Q: The target is UPF0260 protein CMQ38_10240, from Gammaproteobacteria.

Target sequence: MANEMNKTEAFWKTTALESMSREQWESLCDGCGKCCLHKLEDEDSGEIAYTRVICRYFEESSCRCQVYSERKKRVPDCVVLRPDNLQSLPWMPETCAYRLLYEGKDLPAWHPLLTGDHQAIHEAGNTVTGKVISEEFVHEDGFEEHVVKWVN

Starting minibinder: DEEEEERKEEYRRYLEEFSKKQFNAYEDEDEEASSLLLALFLEWATRNLIEKPPDNFDEFKKRAAELWHVLVRAFRGNRKFRSGRRRI

Computed backbone of the complex, before any changes:
Amino acid sequence: MANEMNKTEAFWKTTALESMSREQWESLCDGCGKCCLHKLEDEDSGEIAYTRVICRYFEESSCRCQVYSERKKRVPDCVVLRPDNLQSLPWMPETCAYRLLYEGKDLPAWHPLLTGDHQAIHEAGNTVTGKVISEEFVHEDGFEEHVVKWVN
Amino acid sequence: DEEEEERKEEYRRYLEEFSKKQFNAYEDEDEEASSLLLALFLEWATRNLIEKPPDNFDEFKKRAAELWHVLVRAFRGNRKFRSGRRRI
């Protein structure tokens, strides 16, 4: 059978999310870091507010999780995206490739799959780099003061 | 005691990093007020956490975050912060 190595065929346009190989699935992540931000839910309305507070295992220099293979064990509340749970996560960032593709939309022009360049997303200003504080410096009752509006 | 002085120096370096992270996170606040808050924090942290340092570094980090949190709420008031939300 043909191997999964042919990214020039734009596999994300033709392959159902549930049919993607692990390598294809993982390549959709643009490294923006927004899903690692702590979020607050309004107890009455259910509205979600993002904070600038980021998971302690997020490495800002690489925009990657330091414990990726163990993330559920290390962070029990970590959201692990699967094709079968995307419909229950409508609050995911507007620019997240997993959300965009689930909604039948195109990838942003700066996405690494389109540019071949992981720096394009930084130049477009769509990563959390330089905008966050690690949870390790924030008191557990201090997250509300870090609510921001720049996460889209 | 040489071990205690080494621990105090390590904790002091952590407080410098901690303070820088807090200042950068609040840089859209009044700069004069933020500088005063940092000065108060460093003075209190020196007296309460450096001069009588906890043996455990994790405990030291927690107490630094607690002190900062208390000072922020006392200094900047409660109207900026909203209750009724929970982490998810």

A: Every structure and every change in binding here is computed, not measured.

Q: What does Phe18Leu/Tyr26Arg/Glu66Lys do to the binder?

A: The modelled interface improves, making this candidate the incumbent. In helix 1, Leu18 still rests against target Phe137, while Arg26 gives up tyrosine's hydrogen bonds to target Glu145 and His146. Binder Gln22 now bonds to that histidine. In helix 3, Lys66 keeps the contact with target His139. The added positive charge may suit this acidic surface, though no swap can be credited alone.

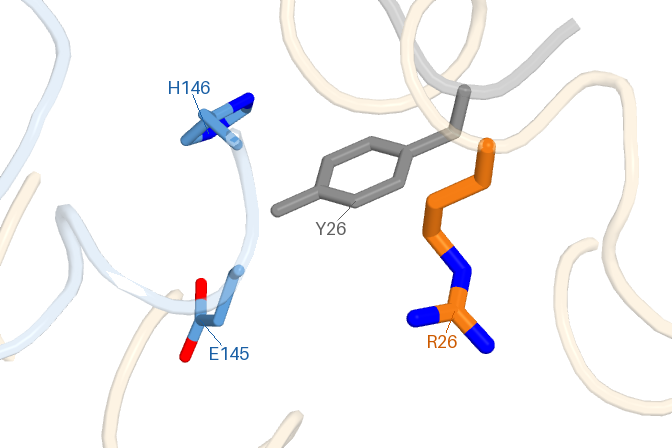
Tyr26Arg near target Glu145 and His146, with the old side chain gray, the new one orange and target residues blue. These views use one predicted model apiece and draw its polar contacts as dashes; the text goes by what most predictions agree on, which may be fewer bonds.

Q: How does Ala25Val/Arg85Trp fare?

A: It is far less likely to bind, by the model. Valine in helix 1 loses alanine's contact with target Arg52. On the binder's strand, Trp85 keeps target Leu40 and reaches Glu41, Asp42 and Ala49, but leaves Glu144. A neutral ring probably suits these acidic neighbours less well than arginine.

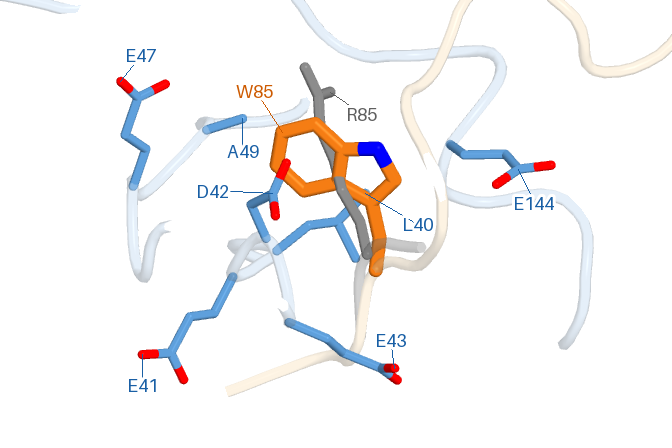
Arg85Trp among target Leu40, Glu41, Asp42, Ala49 and Glu144.

Q: What about Leu18Ile/Gln22Asn/Phe81Leu?

A: These swaps are predicted to impair binding severely. Ile18 still meets target Phe137, and loop residue 81 only grazes target Glu144 either way. The clearest change is at binder position 22: asparagine, one carbon shorter, loses glutamine's hydrogen bonds to the target's Phe137 backbone and His146, and scarcely reaches Ile133.

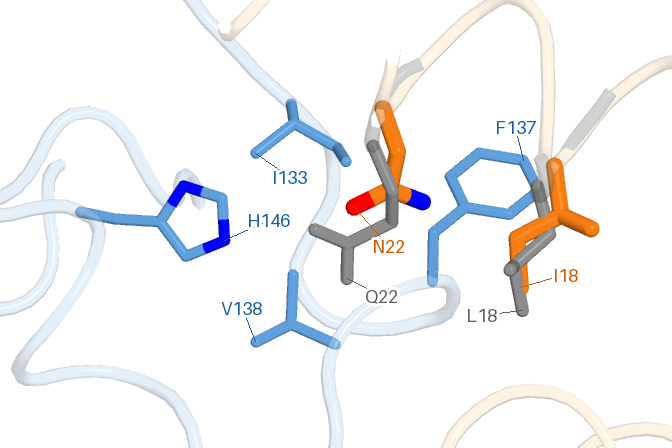
Gln22Asn and Leu18Ile beside target Ile133, Phe137 and His146.

Q: And Tyr14Ser/Gln22Phe/Arg87Leu?

A: The modelled interface deteriorates sharply, and the binder shifts position. In helix 1, little Ser14 loses tyrosine's hydrogen bond to the target's Glu136 backbone and most of its contact with Phe137. Phe22 touches target Ile133 but cannot supply glutamine's hydrogen bonds. On the strand, Leu87 leaves target Leu40 and Phe143.

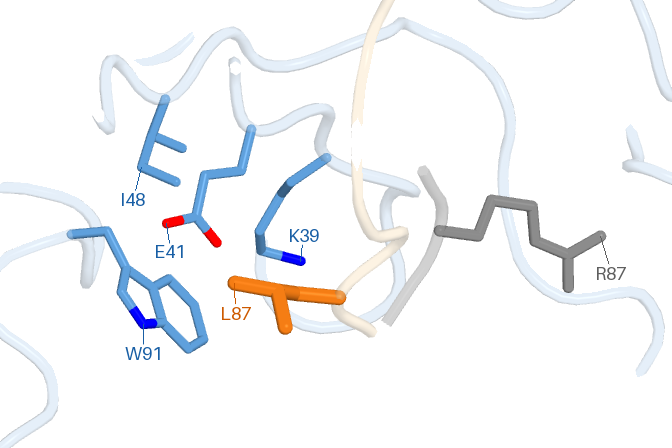
Arg87Leu near target Lys39, Glu41 and Ile48, with the old binder laid onto the new pose.

Q: What follows from Phe81Tyr/Arg85Ala/Arg87Met?

A: The candidate is less likely to bind, by the model. Tyr81 settles against target Leu40, Asp42, Ala49, Glu144 and Val147, while Ala85 retains only Leu40. Met87 keeps target Phe143 and trades Leu40 for His38. Removing two positive charges from the strand may outweigh the tyrosine's new packing.

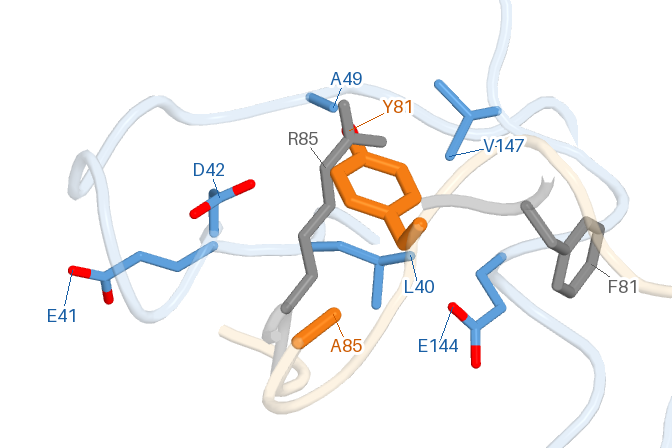
Phe81Tyr and Arg85Ala near target Leu40, Asp42 and Glu144, with the old binder laid onto the new pose.

Q: How does Glu17Tyr/Lys62Leu compare with the incumbent?

A: Predicted binding is badly impaired, and the binder can no longer be placed reliably. In the incumbent, Glu17 in helix 1 lies against target Phe137, and Lys62 in helix 3 just brushes target His139. Those modest contacts don't explain so large a loss.

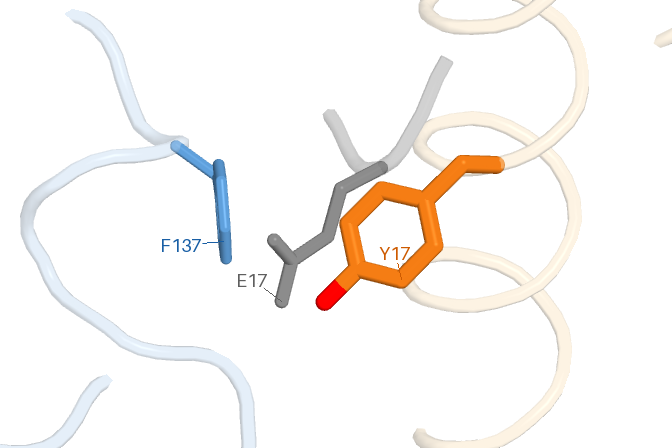
Glu17Tyr beside target Phe137.

Q: What happens with Leu18Phe/Ala25Glu/Arg87Ser?

A: The modelled interface deteriorates. Phe18 still meets target Phe137, but Glu25 sits against target Gly130 instead of Arg52, and binder Gln22 loses target Ile133 and His146. Ser87 only skims target Leu40 and Phe143, probably being too short to cover them as arginine does.

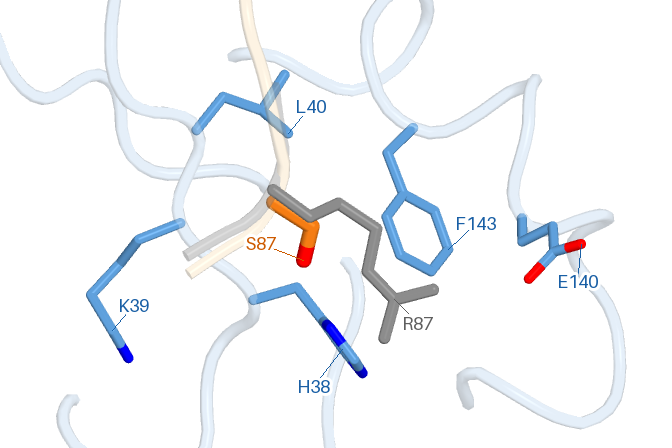
Arg87Ser near target His38, Lys39, Leu40 and Phe143.

Q: And Arg82His/Arg85Gly/Arg87Phe?

A: By the model, it is much less likely to bind, and its placement is uncertain. Loop residue Arg82 has little target contact to lose, but Arg85 and Arg87 cover target Leu40, Glu144 and Phe143 in the incumbent. Losing three arginines may weaken attraction to the acidic target, and flexible glycine may loosen the strand.

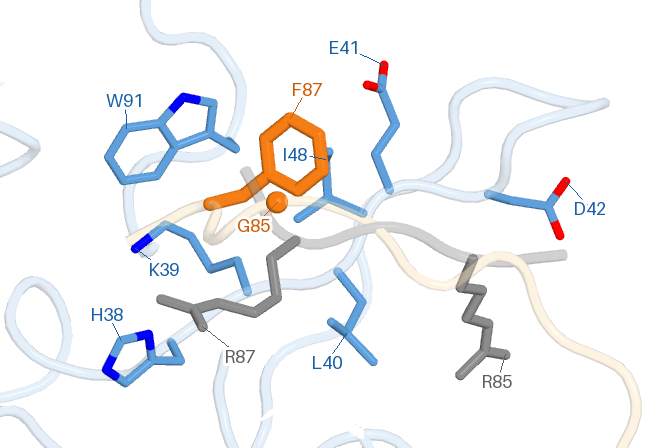
Arg87Phe and Arg85Gly near target Leu40, Glu41 and Asp42, with the variant laid onto the earlier pose.

Q: What does Tyr14Phe/Ala65Lys do?

A: The pair is predicted to improve binding and becomes the incumbent. Phe14 stays against target Phe137, although the hydrogen bond to the target's Glu136 backbone goes with the hydroxyl. In helix 3, Lys65 keeps alanine's contacts with target Val138 and His139 and adds Phe137. Its length and its charge near an acidic loop could both help, but the two swaps' contributions aren't separated.

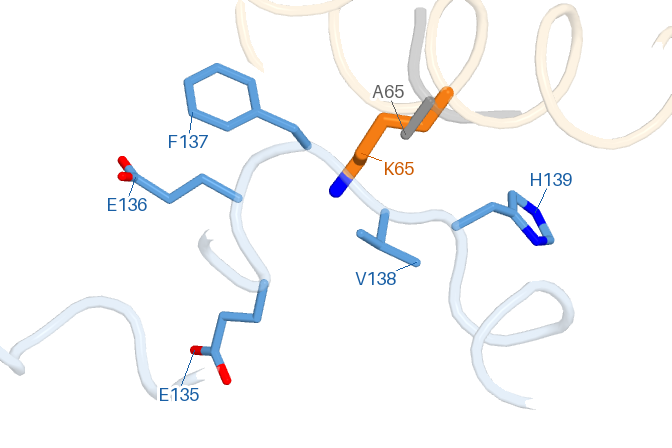
Ala65Lys along the target loop from Glu135 to His139.

Q: How about Glu17Lys/Phe81Lys/Arg87Asp?

A: Predicted binding is essentially unchanged, so the incumbent stays. Lys17 touches target Phe137 as glutamate does, and Lys81 gives up a marginal contact with target Glu144. Asp87 loses target Leu40 but keeps Phe143 and hydrogen-bonds to His38. Position 87 apparently need not be positive, at least alongside two new lysines.

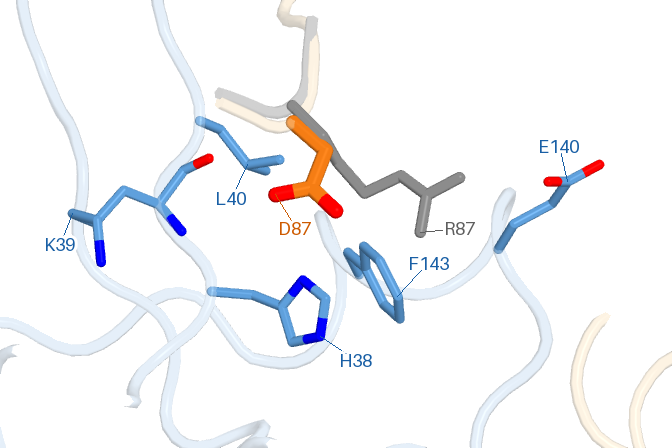
Arg87Asp near target His38, Leu40 and Phe143.

Q: What comes of Leu18Phe/Gln22Asp/Arg86Ile?

A: The modelled interface deteriorates greatly, leaving no trustworthy pose. The starting design also has Phe18 against target Phe137, so the other swaps are likelier causes. Aspartate is shorter than Gln22 and lacks its hydrogen-bond donor. Isoleucine on the strand cannot reproduce Arg86's salt bridge with target Glu41.

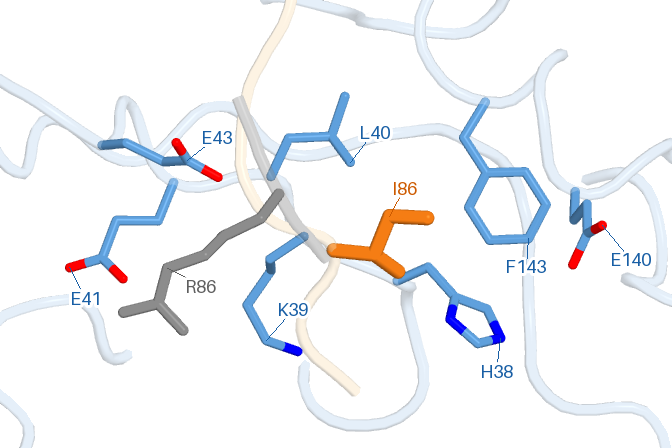
Arg86Ile near target Glu41 and Glu43, with the variant laid onto the earlier pose.

Q: And Phe14Leu/His69Met?

A: This candidate is far less likely to bind, by the model. Leu14 no longer holds onto target Phe137. In helix 3, Met69 keeps histidine's packing with target His139, Asp141 and Gly142 but loses its hydrogen bond to Glu145. Binder Gln22 also loses its bond to target His146. A new salt bridge from binder Arg73 to target Glu145 apparently doesn't compensate.

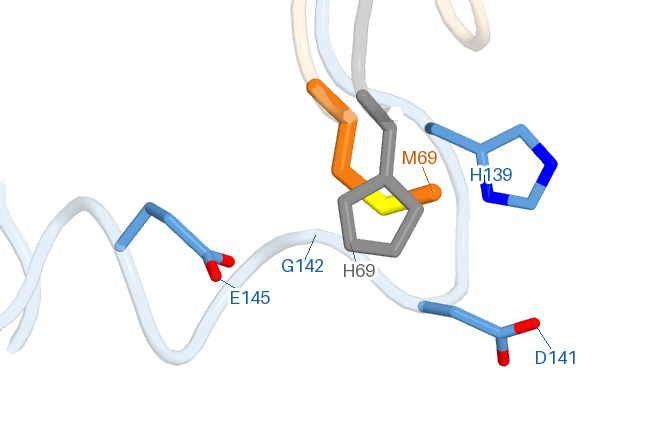
His69Met among target His139, Asp141, Gly142 and Glu145.

Q: What is the effect of Gln22Asn/Ala25Val/Ile88Arg?

A: A large impairment of binding is predicted, with a shifted pose. Asn22 keeps both hydrogen bonds this time but loses target Ile133, and Val25 moves from target Arg52 to His146. At the binder's end, Ile88 pairs with the target's Lys39 backbone and nestles against Ile48, whereas Arg88 lands by target Cys35, Val79 and Leu81. Binder Gly84 and Arg85 lose contacts too, suggesting that the strand is displaced.

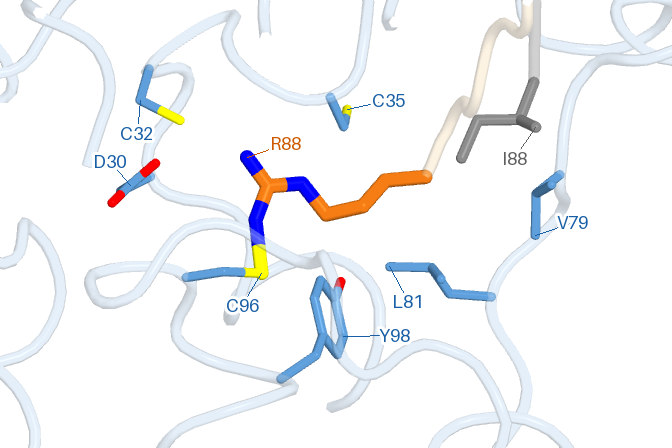
Ile88Arg near target Cys35, Val79 and Leu81, with the old binder laid onto the new pose.

Q: How does Lys66Met/Phe81Tyr turn out?

A: The modelled interface holds about level, and the incumbent remains. Met66 lies against target His139 as lysine does, so charge seems dispensable there. Tyr81 gains a hydrogen bond to target Glu145, without a clear net benefit.

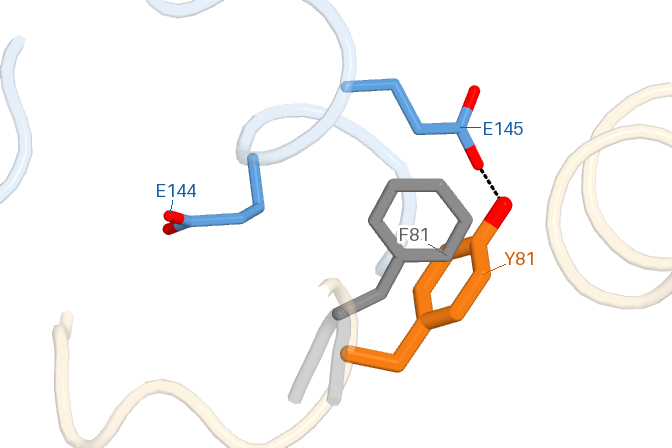
Phe81Tyr beside target Glu144 and Glu145.

Q: What about Gln22Glu/Lys65Glu?

A: Binding becomes much less likely, by the model, and no dependable pose emerges. Glu22 keeps glutamine's length, but its side chain cannot donate a hydrogen bond to the target's Phe137 backbone. Glu65 reverses the charge beside a target loop carrying Glu135, Glu136 and Glu140, so repulsion is plausible as well.

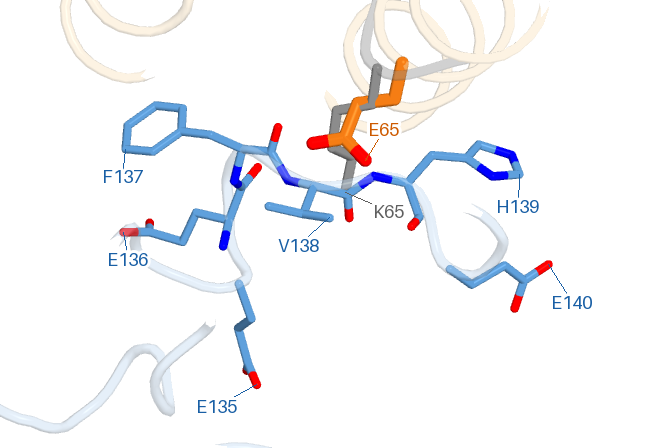
Lys65Glu near target Glu135 through Glu140, with the variant laid onto the earlier pose.

Q: And Lys65Ala/Phe81Arg?

A: The modelled interface deteriorates substantially. Ala65 keeps target Val138 and His139 but falls short of Phe137, and binder His69 loses its hydrogen bond to target Glu145. Arg81 makes no lasting target contact. Since an earlier candidate tolerates lysine at 81, losing Lys65 is the likelier cause, though that is an inference.

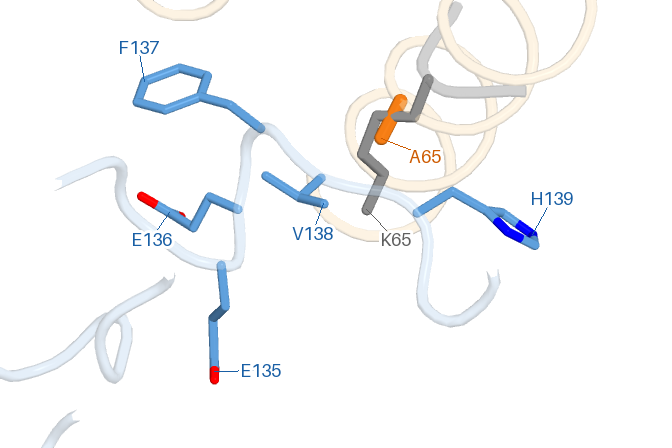
Lys65Ala beside target Phe137, Val138 and His139.

Q: Which design is best overall?

A: The incumbent, carrying Tyr14Phe/Phe18Leu/Tyr26Arg/Ala65Lys/Glu66Lys. By the model, it is far more likely to bind than the starting design, and its interface is confidently predicted.

Final sequence: DEEEEERKEEYRRFLEELSKKQFNAREDEDEEASSLLLALFLEWATRNLIEKPPDNFDEFKKRAKKLWHVLVRAFRGNRKFRSGRRRI

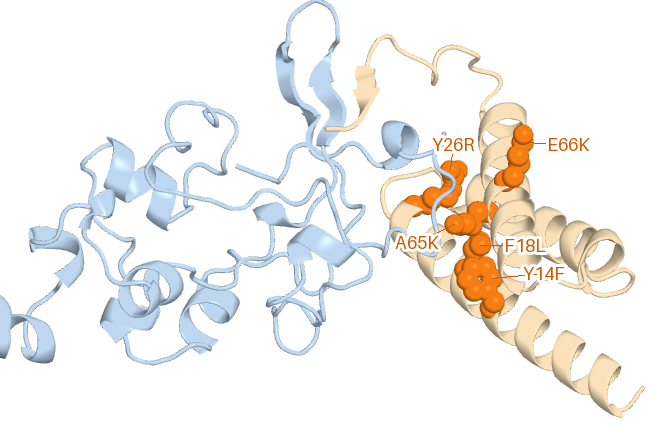
The final complex, with the target pale blue, the binder pale orange and side chains that differ from the start as orange spheres.

Q: What does this target want from a binder?

A: The predictions favor a grip on two regions, although swaps made together leave individual roles uncertain. Around target Phe137, they favor an aromatic ring at binder position 14, a hydrophobic residue such as Leu18, and a long, positive Lys65. Gln22 supplies hydrogen bonds to the target's Phe137 backbone and His146, His69 bonds to target Glu145, and a small Ala25 fits against target Arg52.

Along target residues 39 to 43, they favor backbone pairing through binder Gly84, Arg86 and Ile88. Arg85 and Arg86 form salt bridges with target Glu144 and Glu41, respectively, while Ile88 provides hydrophobic packing against target Ile48.

Binder positions 66 and 81 appear more tolerant, and 87 can accept aspartate in one combination. The predictions argue against replacing Gln22, shrinking Phe14 or Lys65, enlarging Ala25, putting acids at 22 or 65, or removing the arginines at 85 and 86.